Single edits to a minibinder against a Eubacteriales cupin domain-containing protein

The starting design was a helical minibinder of 68 residues, modelled with its third helix lying against the strands and loops of a cupin domain-containing protein from Eubacteriales. All structures and binding effects described here were computed rather than measured, and may be mistaken.

Target sequence: TLWKIATGLKTPLSAFLEEPQTEYTVTGPDEANVVLGDGGKMRAYPLFAYDPVRSVETFYIEFDPECRHSSDKHDDGVEEHIFVLRGTLRLVLGDRPVEVSERQTIRFRADIPHAYQNVTRDRCEVYNTIFYPHH

Starting binder sequence: SLLEELYRMLEQARELIKQIKSPKKREFFLENLKKYEHMVKEATYFEQGIVRFNLKEFIKEIRRAVAQ

Predicted complex (target, then binder):
């Protein structure tokens, strides 16, 4: 009886020992970590690293006018949620273009070829959260 | 190069994991390290920057585990 309880607590205690992390973390764009695409027209700023417990990754991304960034690589089951903070994002899913306007959010399967474009004259800014099903 | 930096970071992580006292925690971190090793091998030039950031954060987690 005690052993069964101790076994259960052992698993939560292991998680508790990992919990000395802060209760919250605030992040923002950090030039030291910027990842450039399309000759600098795309600036991706990691906000939260891949979280192996929740299998998630988070970015703030800026797309200058005329920016085009293709992703022709995919992992099975990967999904992206993009919130558009400013401007308009043109997302090409396979051959299907989708426009996502300011303050809208899109959820899409990223395990197919896709591209991010800013075909407007204004800068586009988004938050992108990437969900990984397995590793 | 960035790729060379990534491989140095993988070595750093492996050496730090050896210092973790709990065998169970060491195994957990080693399994995750294998995933990073795979990502470094497969990363495109653009992806290398993303992997670098994630490796930096992973190494911070290893250091916390070593301190426990």
């Amino acid at each position: 009886t005690l052993w069964k309880i101790a076994t259960g607590l052992k698993t939560p205690l292991s998680a508790f020992l990992e919990e000395p992390q802060t209760e919250y973390t605030v992040t923002g764009p950090d030039e030291a970590n910027v990842v450039l695409g399309d000759g600098g027209k795309m600036r991706a700023y990691p906000l939260f690293a891949y979280d192996p417990v929740r299998s998630v990754e988070t970015f703030y991304i800026e797309f200058d006018p005329e920016c085009r960034h293709s992703s022709d690589k995919h992992d099975d089951g990967v999904e992206e949620h993009i919130f558009v903070l400013r401007g308009t994002l043109r997302l090409v899913l396979g051959d299907r273009p989708v426009e996502v306007s300011e303050r809208q959010t899109i959820r899409f399967r990223a395990d197919i070829p896709h591209a991010y474009q800013n075909v407007t004259r204004d800068r586009c800014e988004v938050y992108n959260t990437i969900f990984y099903p397995h590793h | 190069s960035l790729l060379e930096e990534l491989y140095r970071m993988l070595e750093q992580a492996r050496e730090l994991i050896k210092q973790i006292k709990s065998p169970k925690k060491r195994e957990f971190f080693l399994e995750n390290l294998k995933k990073y090793e795979h990502m470094v091998k497969e990363a495109t030039y653009f992806e290398q920057g993303i992997v670098r950031f994630n490796l930096k954060e992973f190494i911070k987690e290893i250091r916390r585990a070593v301190a426990q």

Binder residues F46, I50, F53, N54, K56 and E57 formed the contact face of helix 3, while K25 on helix 2 made a salt bridge with target E18. Each design carried one edit to the best binder so far, called the reference, and was compared with it.

The first design changed K to T at position 56, where the binder's lysine had hydrogen-bonded to target N33. Relative to the reference, it showed a large predicted loss of affinity. No reliable pose emerged. The short threonine probably could not reach the asparagine.

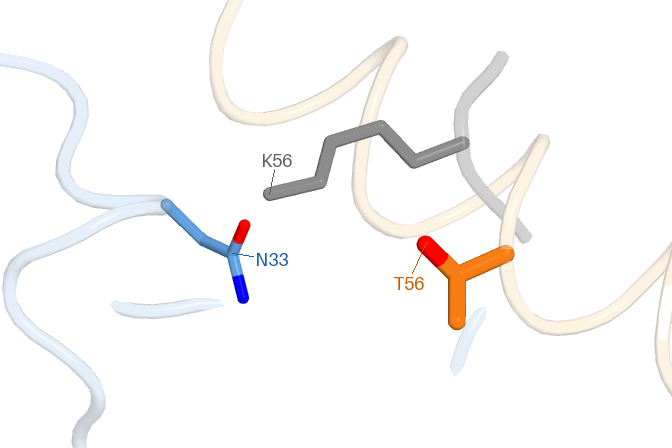
The edit K to T at position 56 beside target N33, with the old side chain gray, the new one orange and target residues blue. In every panel, a dashed line is a polar contact in that particular model; only those that persist from model to model count as bonds in the text.

The next edit was F to Q at position 46, whose ring had rested on target V35, L36 and H69. The computed result was much weaker binding. The complex could not be modelled with confidence, plausibly because a flexible, polar amide replaced the ring on a largely hydrophobic patch.

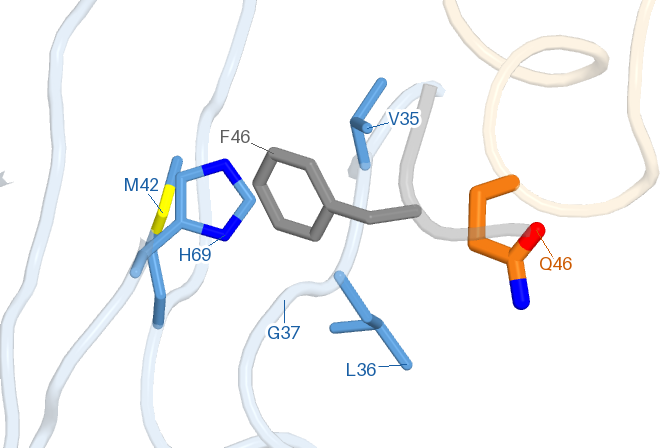
F to Q at position 46, with target V35, L36, G37, M42 and H69.

The edit R to H at position 52 replaced a helix 3 arginine that only grazed target A32 and N33. It was predicted to boost binding greatly. The histidine made no lasting contact, but the binder shifted. On helix 2, N32 now packed on target P52, K35 hydrogen-bonded to that proline's backbone, and Y36 packed on target Y50, while K25 lost its salt bridge to target E18. Removing the long, charged side chain may have let helix 2 settle against this target loop. This design became the reference.

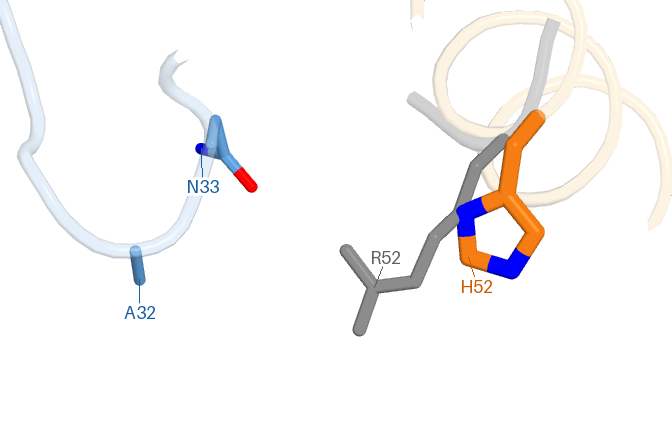
R to H at position 52, with target A32 and N33.

Binder Y36, which lay against target Y50 and P52, was the site of the next edit, Y to H at position 36. This design showed a large drop in predicted affinity and had no dependable pose. The smaller, more polar imidazole presumably covered the two target rings less well.

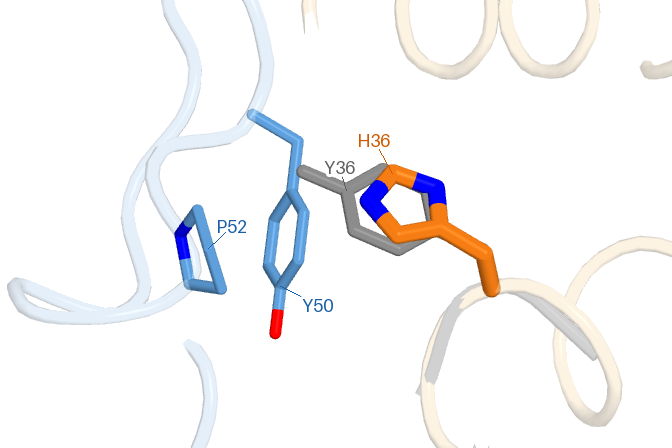
Y to H at position 36, laid onto the earlier design's pose, with target Y50 and P52.

Also on helix 2, F to Y at position 28 added a hydroxyl to a ring that packed on target L13 and V53. Much weaker binding was computed. The binder moved, and the tyrosine kept the contact with V53 but not L13. A hydroxyl is costly to bury without a partner, which may explain its poor fit among these aliphatic side chains.

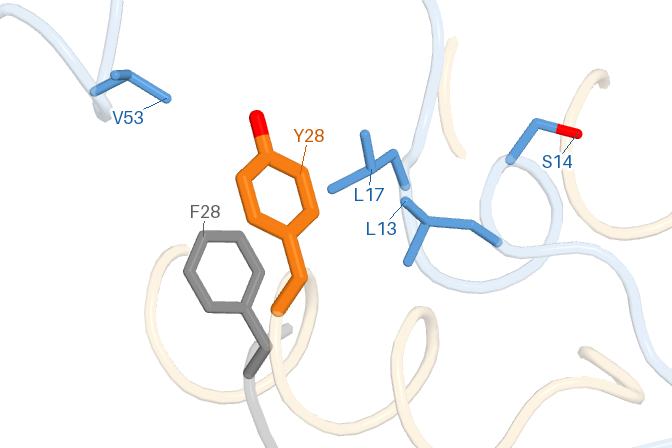
F to Y at position 28, with target L13, S14, L17 and V53.

The edit E to D at position 57 shortened a binder glutamate that packed on target A49. In the model, it sharply reduced binding, and the binder's placement became uncertain. Aspartate keeps the charge, so the missing methylene probably mattered, offering less nonpolar surface to the alanine and less support to the helix.

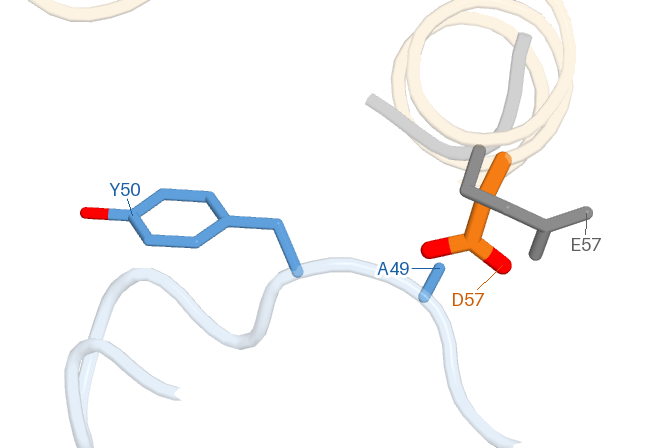
E to D at position 57, with target A49 and Y50.

Another design changed I to L at position 50, where the isoleucine had sat on target V35 and F59. Compared with the reference, it showed a large predicted loss of affinity. No credible pose was found. The two residues are isomers, which suggests that this site depended on branching as well as hydrophobicity.

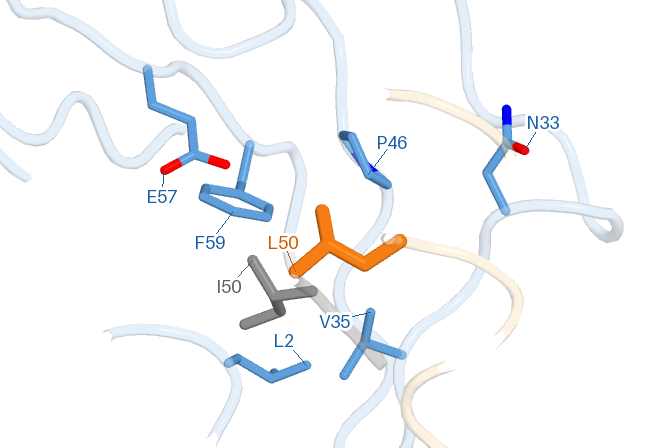
I to L at position 50, with target L2, N33, V35, P46, E57 and F59.

The edit F to L at position 46 replaced a ring that, in the reference, touched target V35, L36, G37, M42 and H69. The calculation gave much weaker binding, without a trustworthy pose. Leucine is hydrophobic but probably lacked the broad, flat face needed to span these residues.

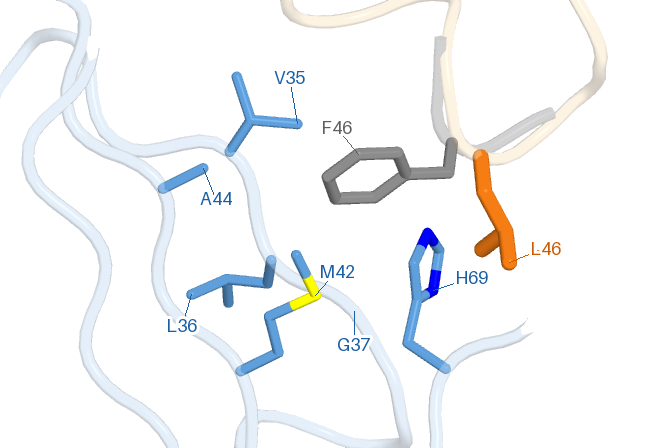
F to L at position 46, laid onto the earlier design's pose, with target V35, L36, G37, M42, A44 and H69.

In the loop before helix 2, S to T at position 22 altered a binder residue with no persistent target contact. This edit was predicted to reduce binding. The threonine made no steady contact either, but the pose shifted. Binder K35 lost its hydrogen bond to target P52, and binder Y36 came away from target Y50 and P52. The added methyl may have disturbed the start of helix 2.

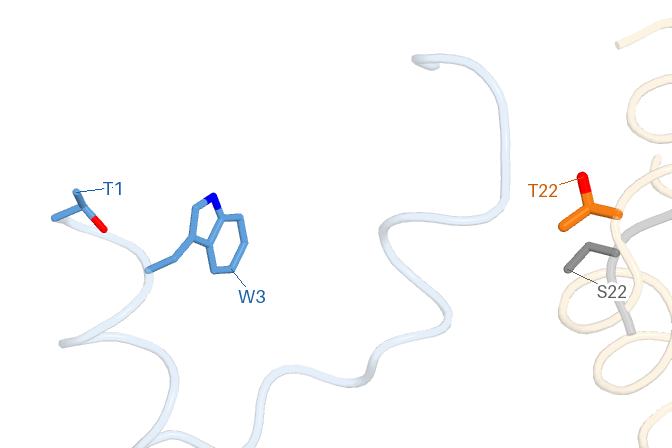
S to T at position 22, with target T1 and W3.

The next edit was N to F at position 54. The binder's asparagine had packed on target Y50 and hydrogen-bonded to both its backbone and target E57. Predicted affinity fell far below that of the reference, and no pose could be assigned confidently. Phenylalanine cannot make these hydrogen bonds, and its bulk may have crowded the site.

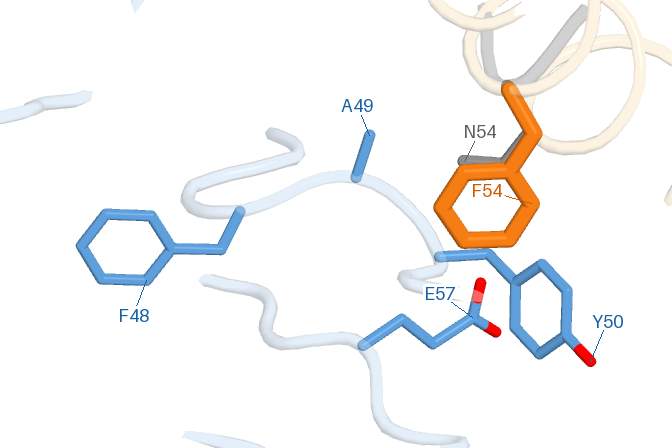
N to F at position 54, laid onto the earlier design's pose, with target F48, A49, Y50 and E57.

The edit F to I at position 46 put a β-branched side chain in place of the ring on target V35, L36, G37, M42 and H69. Binding was computed to be much weaker. The pose was again unresolved, consistent with an aliphatic side chain being a poor substitute for the ring.

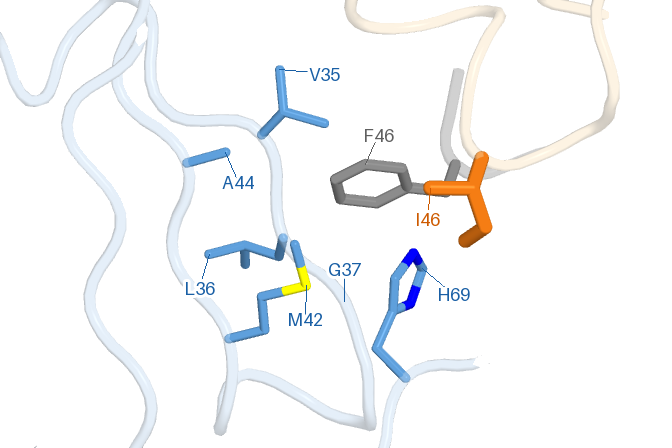
F to I at position 46, with target V35, L36, G37, M42, A44 and H69.

In the loop before helix 3, T to S at position 44 removed a methyl from a binder residue that only brushed target D72. This edit boosted predicted binding. The serine had no stable target contact, so the contacts did not explain the gain. The design became the reference, now carrying H52 and S44.

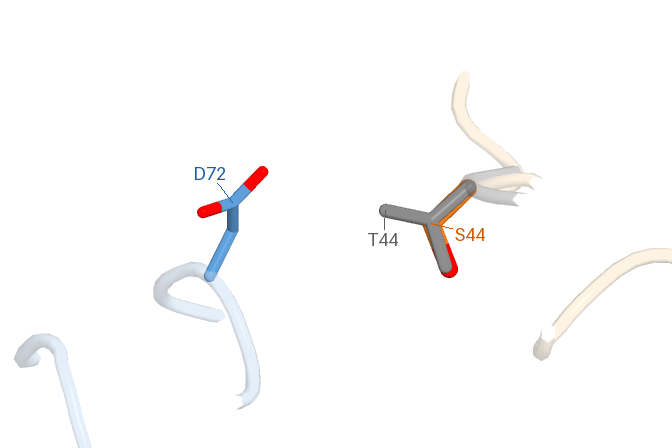
T to S at position 44, with target D72.

The edit F to Y at position 46 added a hydroxyl to the ring covering target V35, L36, G37, M42 and H69. The design showed a large predicted loss of affinity and gave no reliable pose. Together with the glutamine, leucine and isoleucine results, this suggested a snug site that suited an aromatic ring but had no place for a polar tip.

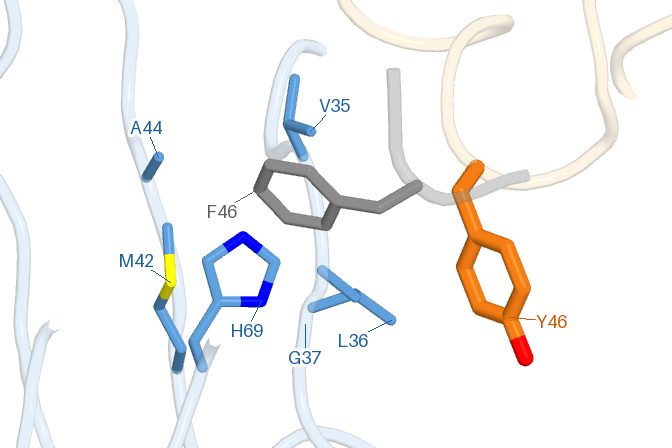
F to Y at position 46, with target V35, L36, G37, M42, A44 and H69.

At the start of helix 3, Y to E at position 45 replaced a tyrosine that did not steadily engage the target. Tighter binding was computed. The glutamate also stayed off the interface, so any benefit was probably indirect, perhaps from a negative charge stabilizing the helix's N-terminal end. This design, with H52, S44 and E45, became the reference.

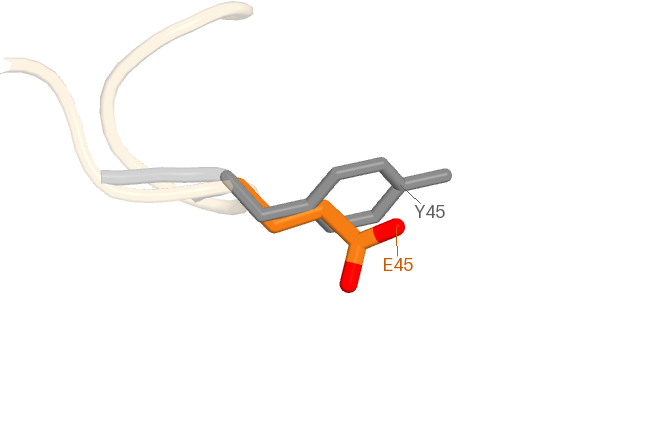
Y to E at position 45, with no target residue close enough to be drawn.

The edit F to Y at position 53 modified a binder ring packed on target N33, P46 and A49. It left predicted binding essentially unaltered. The tyrosine kept the same contacts, suggesting that its hydroxyl was accommodated but added little. The edit was not carried forward.

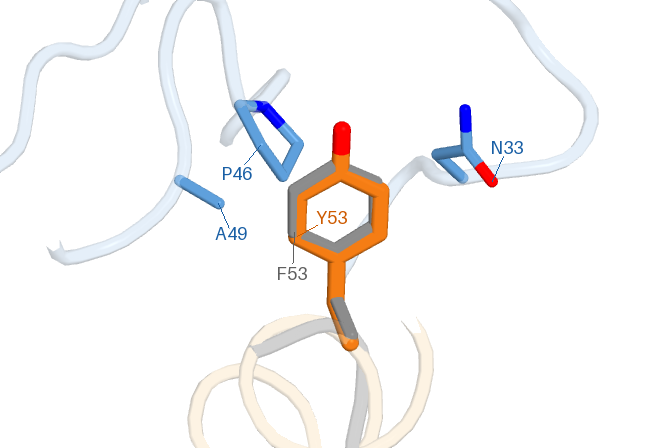
F to Y at position 53, with target N33, P46 and A49.

On helix 2, K to Y at position 35 replaced a lysine that packed on target Y50 and P52 and hydrogen-bonded to the proline's backbone. Against the reference, the design showed a large predicted loss of affinity. The tyrosine touched only Y50. Binder Y36 also lost target P52, binder H38 its packing on target D75, and binder M39 its contact with target Y50. The rigid ring apparently could not reproduce lysine's flexible reach and unsettled its neighbors.

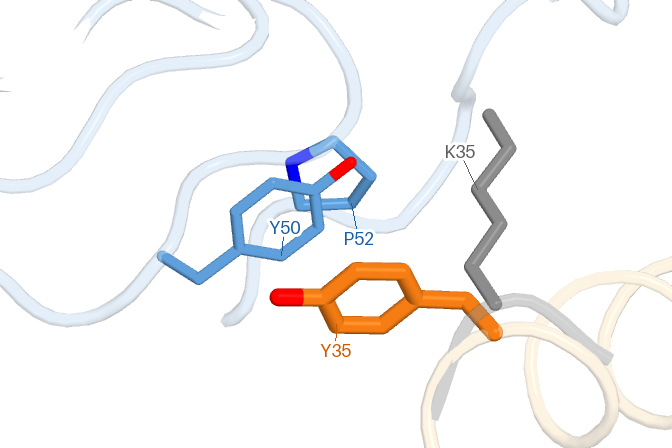
K to Y at position 35, with target Y50 and P52.

The edit F to W at position 53 enlarged the ring lying on target N33, P46 and A49. The computed outcome was much weaker binding. Tryptophan kept those contacts and added target F48, but binder K35 and Y36 both lost hold of target P52. A site that accepted tyrosine may have fitted the larger indole only at the expense of helix 2.

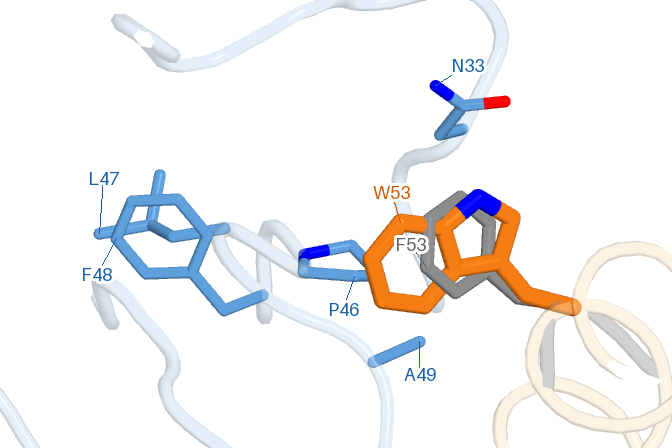
F to W at position 53, with target N33, P46, L47, F48 and A49.

The best design overall combined R to H at position 52, T to S at position 44 and Y to E at position 45. Its interface was modelled with confidence, and its predicted binding was far stronger than that of the starting design.

Final binder sequence: SLLEELYRMLEQARELIKQIKSPKKREFFLENLKKYEHMVKEASEFEQGIVHFNLKEFIKEIRRAVAQ

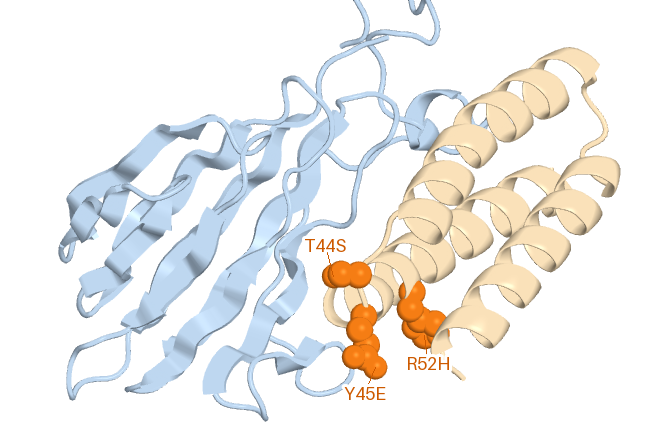
The whole final complex, with the target pale blue, the binder pale orange and the side chains that differ from the start as orange spheres.

For this target, the predictions favored closely fitted side chains on two binder helices. On helix 3, they favored phenylalanine at 46 over the target patch around V35 and M42, isoleucine at 50 against target V35 and F59, and phenylalanine or tyrosine at 53 on target P46 and A49. Position 54 suited asparagine, hydrogen-bonded to target E57 and the backbone of target Y50. The longer side chains were preferred at 56 (lysine) and 57 (glutamate). On helix 2, the models favored phenylalanine at 28 against target L13, F16 and V53, with lysine at 35 and tyrosine at 36 holding target Y50 and P52.

The predictions argued against hydroxyls on the rings at 28 and 46, smaller side chains at 36 and 46, leucine at 50, tryptophan at 53, aromatic rings at 35 and 54, and threonine at 22. Even conservative edits at the interface were usually costly in the models. The predicted gains all came from positions with little or no target contact, where histidine at 52, serine at 44 and glutamate at 45 were favored.